Biochemist: The target is Protein S100 from Acanthomorphata, and the binder is a nanobody.
Target sequence: MTELEKCMESLISTFHRYAEAGGDGNTLSKKELKKLLENELPSFLKAQNNPKLVDWMMKDLDLNKDDKLDFEEFLPLIVGLSLACEKCYVRTQKKGKK
Starting nanobody sequence: QVKLQESGGGLVQPGGSLRLSCASSVPIFDFYAMGWYRQAPGKQRELVAGILLLGKTGYADSVKGRFTISRDDAKNTVFLQMNSLTTEDTAVYYCNARGFDGLLYVEYWGQGTQVTVSS

Backbone model:
Amino acid sequence: MTELEKCMESLISTFHRYAEAGGDGNTLSKKELKKLLENELPSFLKAQNNPKLVDWMMKDLDLNKDDKLDFEEFLPLIVGLSLACEKCYVRTQKKGKK
Amino acid sequence: QVKLQESGGGLVQPGGSLRLSCASSVPIFDFYAMGWYRQAPGKQRELVAGILLLGKTGYADSVKGRFTISRDDAKNTVFLQMNSLTTEDTAVYYCNARGFDGLLYVEYWGQGTQVTVSS
Repeated sequence: MTELEKCMESLISTFHRYAEAGGDGNTLSKKELKKLLENELPSFLKAQNNPKLVDWMMKDLDLNKDDKLDFEEFLPLIVGLSLACEKCYVRTQKKGKK
Repeated sequence: QVKLQESGGGLVQPGGSLRLSCASSVPIFDFYAMGWYRQAPGKQRELVAGILLLGKTGYADSVKGRFTISRDDAKNTVFLQMNSLTTEDTAVYYCNARGFDGLLYVEYWGQGTQVTVSS
């Protein structure tokens, strides 16, 4: 199994691991999303220093207003963060090149 | 500077249609979520329609089946097609976008466009 395949499996398995804690294994409650972010993305939460951030993101992503996120609703958050981090990575690489 | 600019508002008769546009000064792919909100006089601003980066959409119950949100990434624009309008749809409509600057959550609002439904 390649590194990229491992990353994809880890992302999916991480989502479902936290979704299972809430019952059905296919959706995240707000409480489960908070735990996922605290345990798996602590640097992201620390950078915000905002106790309401999870509430705001849950409201942004929960388009059907059932107070749960399926994987399709969760994934845009990961893509958004990845794009933002990639921009920072590119900027740092330009600073470090000669 | 990120700027969102709404257009397409105006006066329309009940049963009519309008199409609102929200043009972004940056690629809309930069935002994980965008949406339209509205605020009628004396009321709180409410979500009308939302669209996520990968295309999933959601609607307020009061507009479901009548309004359609869509995105055109090539034009950096989000649209709201509003059909079968009633006087209850009269409000200022605001475009909203949510994303990240590095690890920081950021939110942007347009200035709003007036929609008036009356005879």
Everything said here about binding comes from computational structure predictions, not from measurements. Before I put T57A on the order sheet, tell me: does it hurt binding to the target?

Structural biologist: No, it's essentially neutral in the predictions. Counting straight along the chain, T57 sits in CDR2 and only grazes the target's L63. The alanine makes the same slight contact. Little is lost, probably because the threonine side chain has no real job here. The working design stays as it is, with T57.

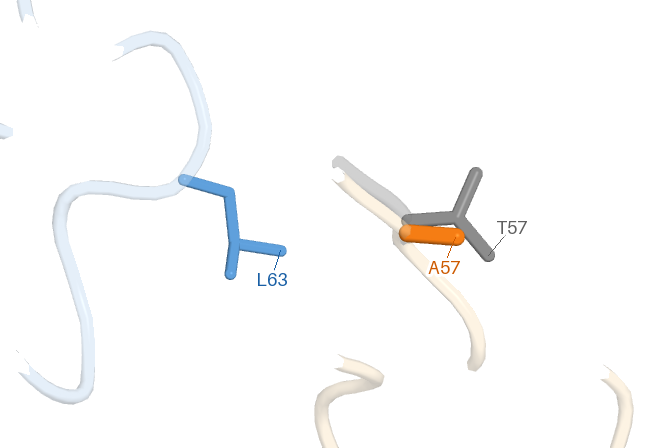
Close-up of T57A beside the target's L63, with the old side chain in gray, the new one in orange and the target in blue. Dashes in these pictures mark polar contacts in a single prediction; the discussion ignores those that don't recur across predictions.

Biochemist: What happens to binding of the target when the binder carries Y32N?

Structural biologist: Binding probably deteriorates. In the working design, Y32 in CDR1 hydrogen-bonds to the target's D60 and lies against D60, L61 and P76. With asparagine, the model finds no placement it can trust, so there are no new contacts to read. A likely reason is that asparagine is too small and lacks the aromatic ring that covers this patch. Y32 stays.

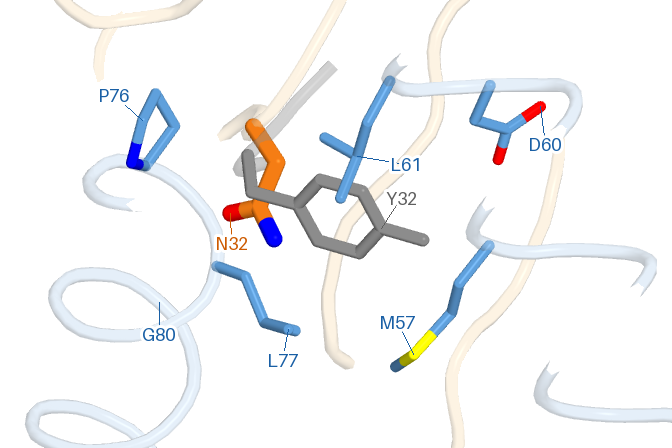
Close-up of Y32N, with the target's M57, D60, L61, P76, L77 and G80.

Biochemist: How would binding to the target shift if the binder took on L54I, K56H and Y59D together?

Structural biologist: It would likely weaken. All three are in CDR2. L54 packs against the target's L75 and P76; isoleucine keeps P76 but trades L75 for E72. K56 forms salt bridges with D70 and E73, while histidine merely brushes L63 and E72. Y59 has only a faint touch on L63, and aspartate has no steady contact. Losing lysine's charge beside those acids is a plausible cause, but the trial can't separate the three substitutions. None is kept.

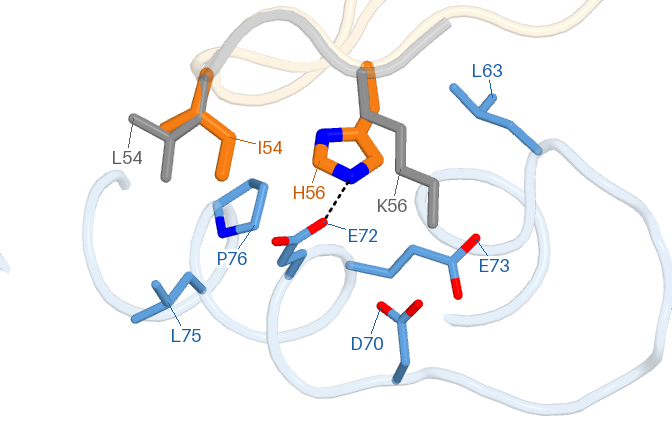
Close-up of K56H and L54I, with the target's L63, D70, E72, E73, L75 and P76.

Biochemist: Say we engineered F29S, G58R and L104E into the binder. Gain, loss, or no real change in binding?

Structural biologist: Loss, according to the predictions. F29 in CDR1 packs on the target's L83, and serine hardly reaches it. In CDR2, G58 makes slight contact with L63; the arginine packs there and its side chain hydrogen-bonds to the backbone of K59 and D62. L104 in CDR3 lightly touches A47 and Q48, and glutamate keeps only the Q48 touch. The arginine's extra contacts evidently don't rescue the set, perhaps because serine gives up greasy surface at L83. The working design is unchanged.

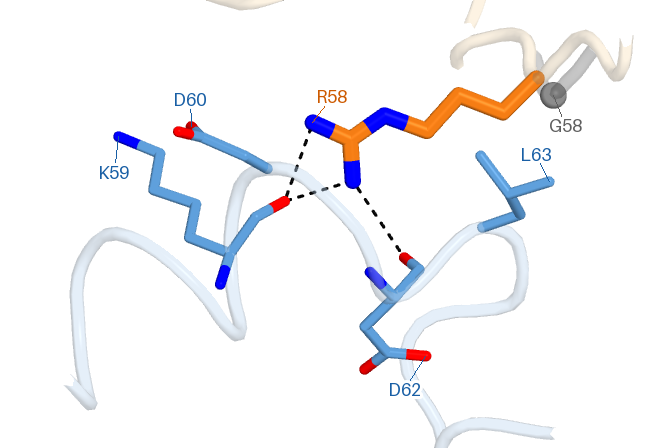
Close-up of G58R, with the target's K59, D60, D62 and L63.

Biochemist: Explain what F100I does to the binding of the binder.

Structural biologist: It impairs binding, the model suggests. F100 in CDR3 sits among the target's F44, L77, G80 and L81. Isoleucine holds on to F44 and L81 and picks up A84, but loses L77 and G80. Nearby, the binder's Y105 also loses its packing on M57. Isoleucine is greasy enough, so the likely shortfall is size: it fills less of the pocket than the aromatic ring. F100 stays.

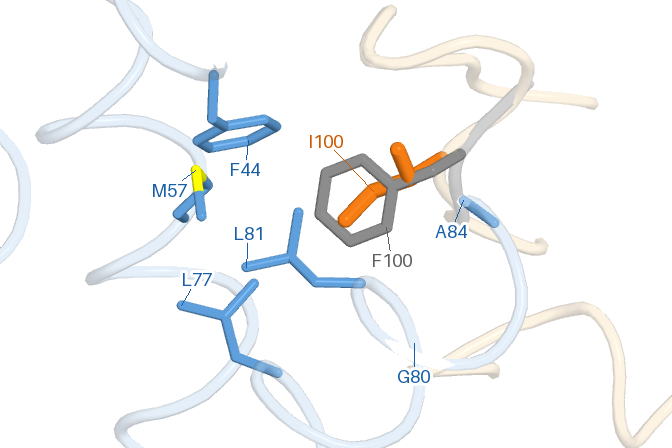
Close-up of F100I, with the target's F44, M57, L77, G80, L81 and A84.

Biochemist: Should Y105P be considered a gain-of-binding variant?

Structural biologist: No, it is predicted to lose binding, and by a wide margin. Y105, also in CDR3, uses its backbone to hydrogen-bond with the target's Q48. Its side chain packs on L53, W56 and M57 and hydrogen-bonds to D60. The proline version has no reliable modelled pose. Proline has no backbone NH to offer and stiffens the loop, which may be what this position can't accept. Y105 remains in the working design.

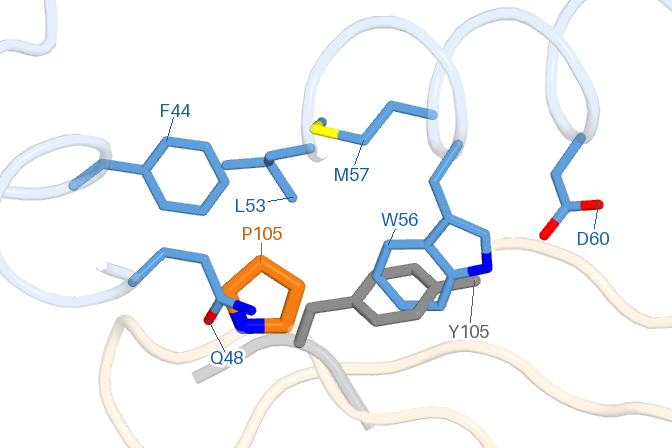
Close-up of Y105P, with the target's F44, Q48, L53, W56, M57 and D60.

Biochemist: Before I put Y105R on the order sheet, tell me: does it hurt binding to the target?

Structural biologist: No, it actually helps, with a large predicted gain. The backbone hydrogen bond to the target's Q48 survives, as does packing on L53 and W56. Contact with M57 passes to the binder's Y32, and the hydrogen bond to D60 becomes a salt bridge. L103 loses its own backbone hydrogen bond to Q48, apparently a tolerable cost. The inference is that a positive charge suits acidic D60. Y105R is carried forward, so the working design now has R105.

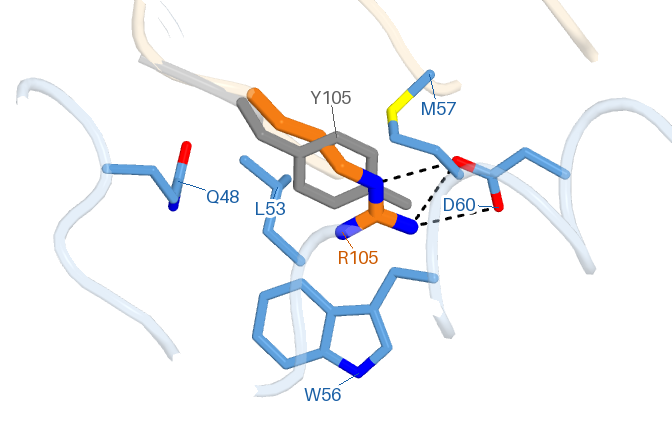
Close-up of Y105R, with the target's Q48, L53, W56, M57 and D60.

Biochemist: What happens to binding of the target when the binder carries Y32F, L52F and L104R?

Structural biologist: Binding probably deteriorates, and severely. Y32 now packs on the target's M57, D60, L61 and P76 and hydrogen-bonds to D60. L52 in CDR2 covers L61, L63, E73 and P76, and L104 rests on A47 and Q48. The triple variant yields no dependable pose, so its contacts can't be compared. Phenylalanine does lack the hydroxyl Y32 uses at D60, but nothing here isolates that substitution. All three are dropped.

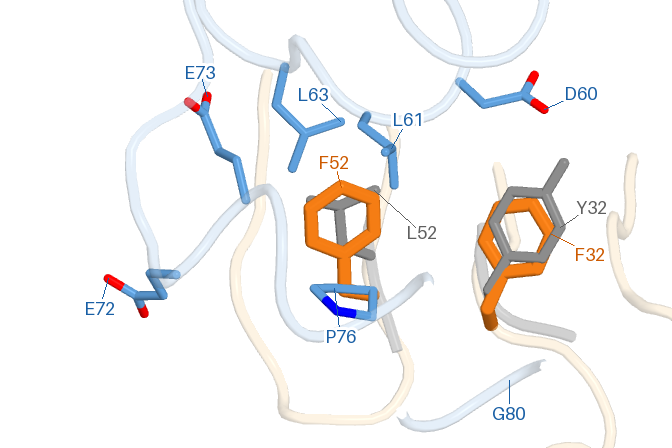
Close-up of L52F and Y32F, with the target's D60, L61, L63, E72, E73, P76 and G80.

Biochemist: How would binding to the target shift if the binder took on Y32L alone?

Structural biologist: It would probably weaken. Leucine still packs on the target's D60, L61 and P76, but M57 is lost and so is the hydrogen bond to D60. Since the leucine remains in place and greasy, the missing polar group and smaller size are the likely problem. That also fits the poor showing of asparagine, which is polar but small. Y32 stays.

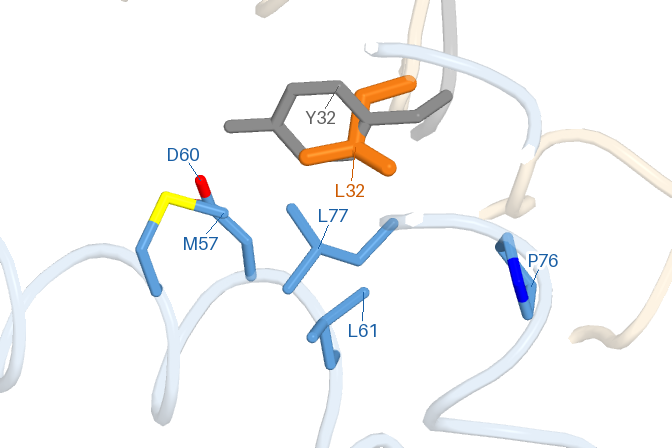
Close-up of Y32L, with the target's M57, D60, L61, P76 and L77.

Biochemist: Say we engineered F29P, R98K and R105A into the binder. Gain, loss, or no real change in binding?

Structural biologist: Loss, and a large one by prediction. Proline at 29 scarcely meets the target's L83. In CDR3, K98 preserves R98's salt bridge to D60 and adds packing on W56. A105 keeps the backbone hydrogen bond to Q48 and the W56 contact, but loses L53 and the D60 salt bridge. Y32 drifts too, giving up M57 and D60 for L77. Alanine's missing charge is a reasonable suspect, though the trial doesn't single it out. The working design stands.

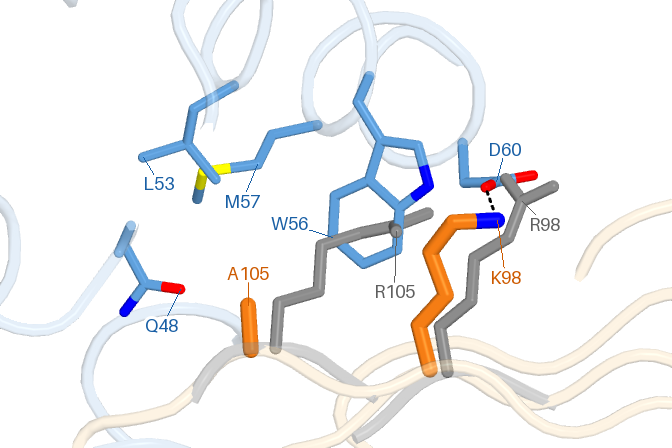
Close-up of R105A and R98K, with the target's Q48, L53, W56, M57 and D60.

Biochemist: Explain what A33L, L52Y and G58R do, together, to the binding of the binder.

Structural biologist: They impair binding, with a large predicted drop. Yet the local contacts look richer. L33 in CDR1 packs on the target's L63, where A33 only skims D60. Y52 retains all of L52's packing and its side chain hydrogen-bonds to the backbone of L61. R58 packs on L63 and N64 and forms a salt bridge with E73. Elsewhere, Y32 loses M57 and D60, and F100 loses M57. Those losses may matter, but the contacts don't clearly explain so large a fall. None is adopted.

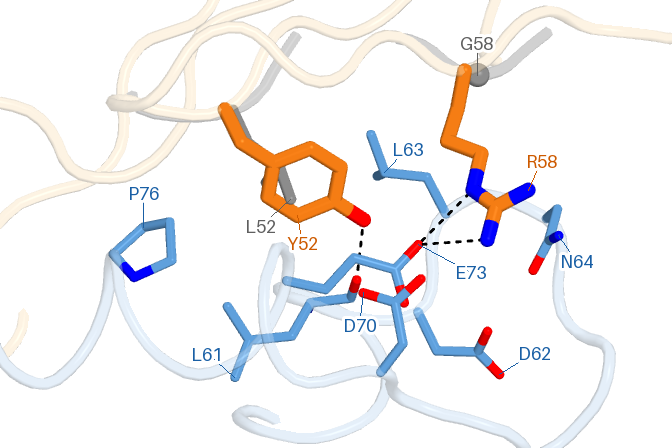
Close-up of L52Y and G58R, with the target's L61, D62, L63, N64, D70, E73 and P76.

Biochemist: Should R105H be considered a gain-of-binding variant?

Structural biologist: No, it is expected to lose binding heavily. Histidine keeps the backbone hydrogen bond to the target's Q48 and the packing on L53, but not W56 or the salt bridge to D60. Y32 also comes away from M57 and D60. Histidine is shorter than arginine and often uncharged, so it is probably a poor partner for D60. R105 stays.

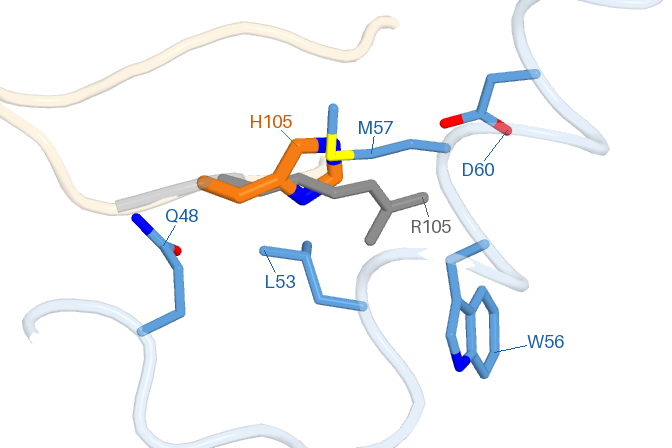
Close-up of R105H, with the target's Q48, L53, W56, M57 and D60.

Biochemist: Before I put R105L on the order sheet, tell me: does it hurt binding to the target?

Structural biologist: Yes, binding suffers badly in the predictions. Leucine's backbone still hydrogen-bonds to the target's Q48, but its side chain packs on M57 instead of L53 and W56. The D60 salt bridge is gone. A greasy side chain can't replace a charge, which is the likeliest reading. The working design keeps R105.

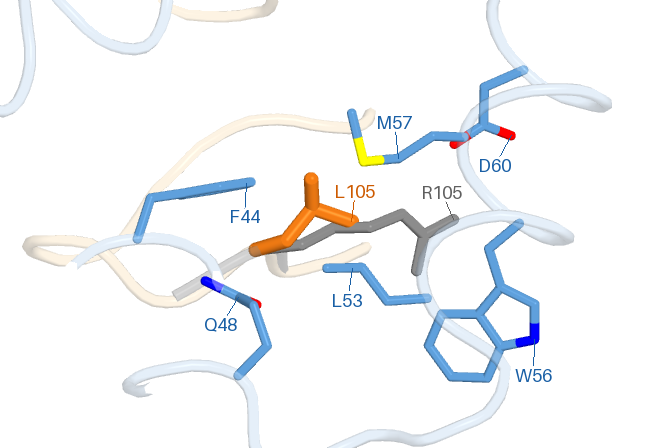
Close-up of R105L, with the target's F44, Q48, L53, W56, M57 and D60.

Biochemist: What happens to binding of the target when the binder carries A33L, T57A and E107Q?

Structural biologist: Binding probably improves, by a clear step. L33 packs on the target's D60 and L63, where A33 had only a light touch on D60. A57 grazes L63 just as T57 does, and position 107, in CDR3, has no steady contact with either side chain. Y32 gives up L61, and R98 gives up packing on D60. Leucine's larger greasy surface may drive the gain, since T57A alone was neutral in the starting design, but E107Q is never tested alone. All three are carried forward.

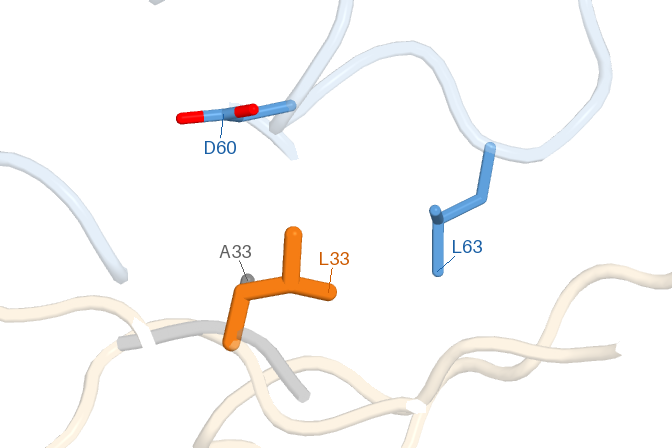
Close-up of A33L, with the target's D60 and L63.

Biochemist: How would binding to the target shift if the binder took on R105Y, restoring the original residue?

Structural biologist: It would likely weaken a great deal. Tyrosine recovers the backbone hydrogen bond to the target's Q48, packing on L53 and W56, and a hydrogen bond to D60. What it can't supply is the salt bridge. Y32 and F100 also lose M57. This mirrors the gain from Y105R and again suggests that charge matters at D60. R105 stays.

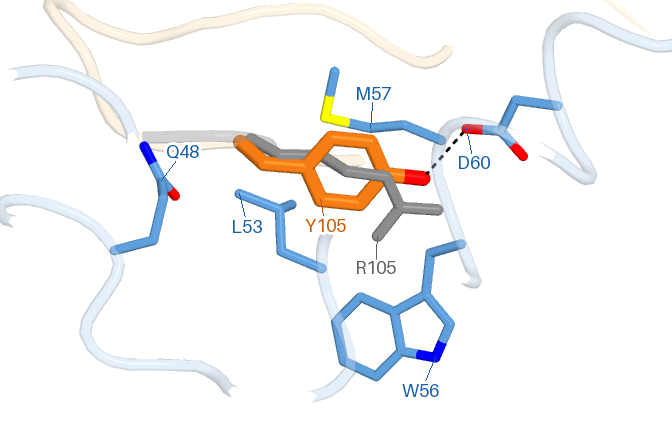
Close-up of R105Y, with the target's Q48, L53, W56, M57 and D60.

Biochemist: Say we engineered D30L, L54I and F100W into the binder. Gain, loss, or no real change in binding?

Structural biologist: Loss, a large one as modelled. In the working design, D30 in CDR1 forms a salt bridge with the target's K87, L54 packs on L75 and P76, and F100 fills a site lined by F44, M57, L77, G80 and L81. No trustworthy pose emerges for the variant. Leucine can't pair with K87, and tryptophan may be too bulky, but the blame can't be divided. All three are rejected.

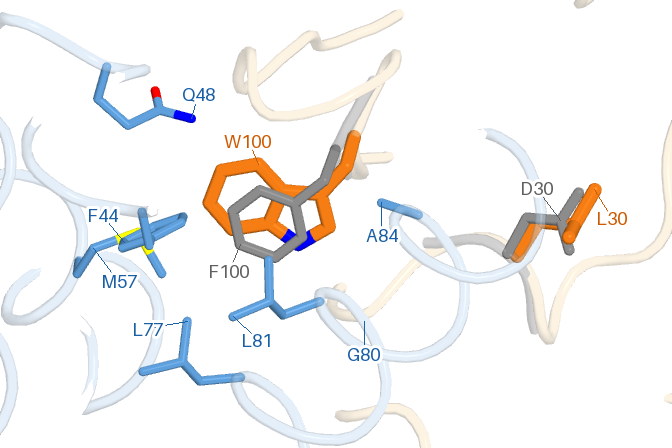
Close-up of F100W and D30L, with the target's F44, Q48, M57, L77, G80, L81 and A84.

Biochemist: Explain what G102E, L104P and R105N do, together, to the binding of the binder.

Structural biologist: They impair binding strongly, by prediction. All lie in CDR3. G102 skirts the target's L81, A84, C85 and C88; L104 packs on Q48; R105 holds Q48, L53, W56 and D60. The variant's placement is too uncertain to read. Asparagine has no charge for D60, which fits the other losses at 105, but the glutamate and proline could be just as harmful. The working design is unchanged.

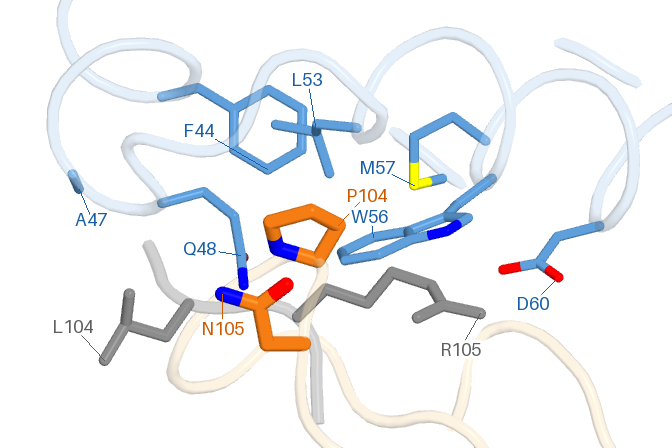
Close-up of R105N and L104P, laid onto the earlier design's pose, with the target's F44, A47, Q48, L53, W56, M57 and D60.

Biochemist: Should the combination L52N, F100I and G102M be considered a gain-of-binding variant?

Structural biologist: No, it is predicted to lose binding by a wide margin. L52 covers the target's L61, L63, E73 and P76, and asparagine is a polar stand-in for that greasy contact. F100I already weakens the prediction alone in the starting design. G102M adds bulk where glycine passes close to the helix. With no secure pose, their shares remain unknown. None is kept.

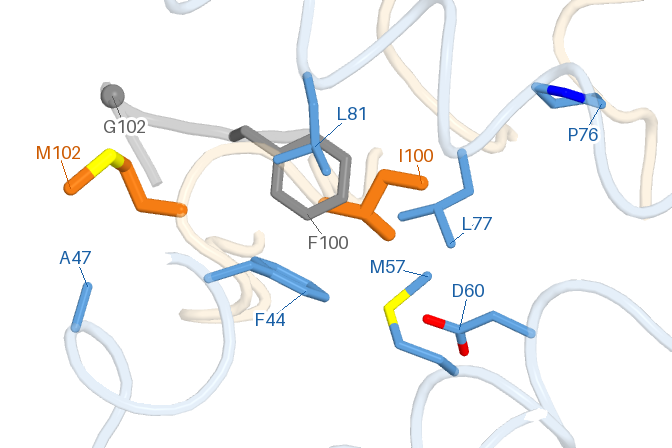
Close-up of F100I and G102M, laid onto the earlier design's pose, with the target's F44, A47, M57, D60, P76, L77 and L81.

Biochemist: Before I put L54F on the order sheet, tell me: does it hurt binding to the target?

Structural biologist: No, it's essentially neutral in the predictions. Phenylalanine keeps L54's packing on the target's L75 and P76 and adds V79. The extra contact brings no visible benefit, and the contacts don't say why. L54 stays.

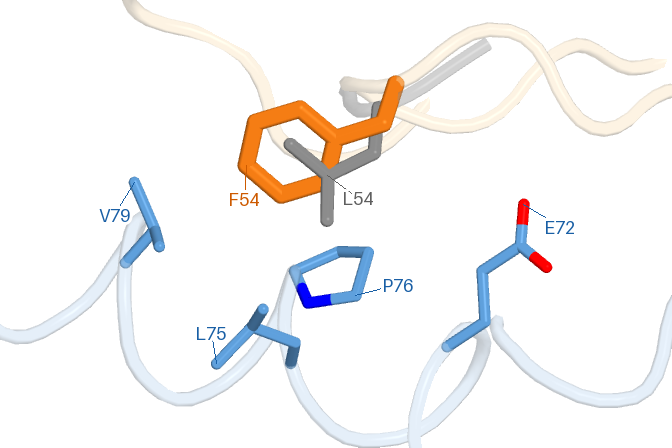
Close-up of L54F, with the target's E72, L75, P76 and V79.

Biochemist: So which design finishes best?

Structural biologist: The one carrying A33L, T57A, Y105R and E107Q, predicted to bind far better than the start.
Final design sequence: QVKLQESGGGLVQPGGSLRLSCASSVPIFDFYLMGWYRQAPGKQRELVAGILLLGKAGYADSVKGRFTISRDDAKNTVFLQMNSLTTEDTAVYYCNARGFDGLLRVQYWGQGTQVTVSS

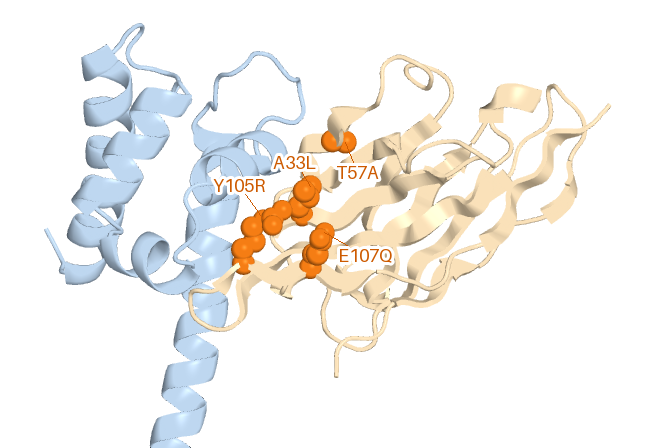
The whole final complex, with the target in pale blue, the binder in pale orange and the side chains that differ from the start as orange spheres.

Biochemist: What does this target want from a binder?

Structural biologist: Above all, the predictions favor arginine at 105, facing the target's D60; every replacement tried there falls far behind, though alanine and asparagine were tested only in combinations. They favor tyrosine at 32, which joins an aromatic ring to a hydrogen bond with D60, and phenylalanine at 100, in the greasy pocket around F44 and L81. Leucine at 52 and lysine at 56, facing D70 and E73, look valuable, but their replacements were only tried in groups. So were those of F29, by L83, and D30, by K87. Leucine at 33 is promising but unproven alone: it appears in one winning set and one losing set. Positions 54 and 57 are more forgiving, accepting phenylalanine and alanine respectively. What to avoid is proline at 105 and any trade of R105's charge for mere grease. Be wary, too, of judging by contact count: G58R gains contacts in both of its trials, and both sets lose.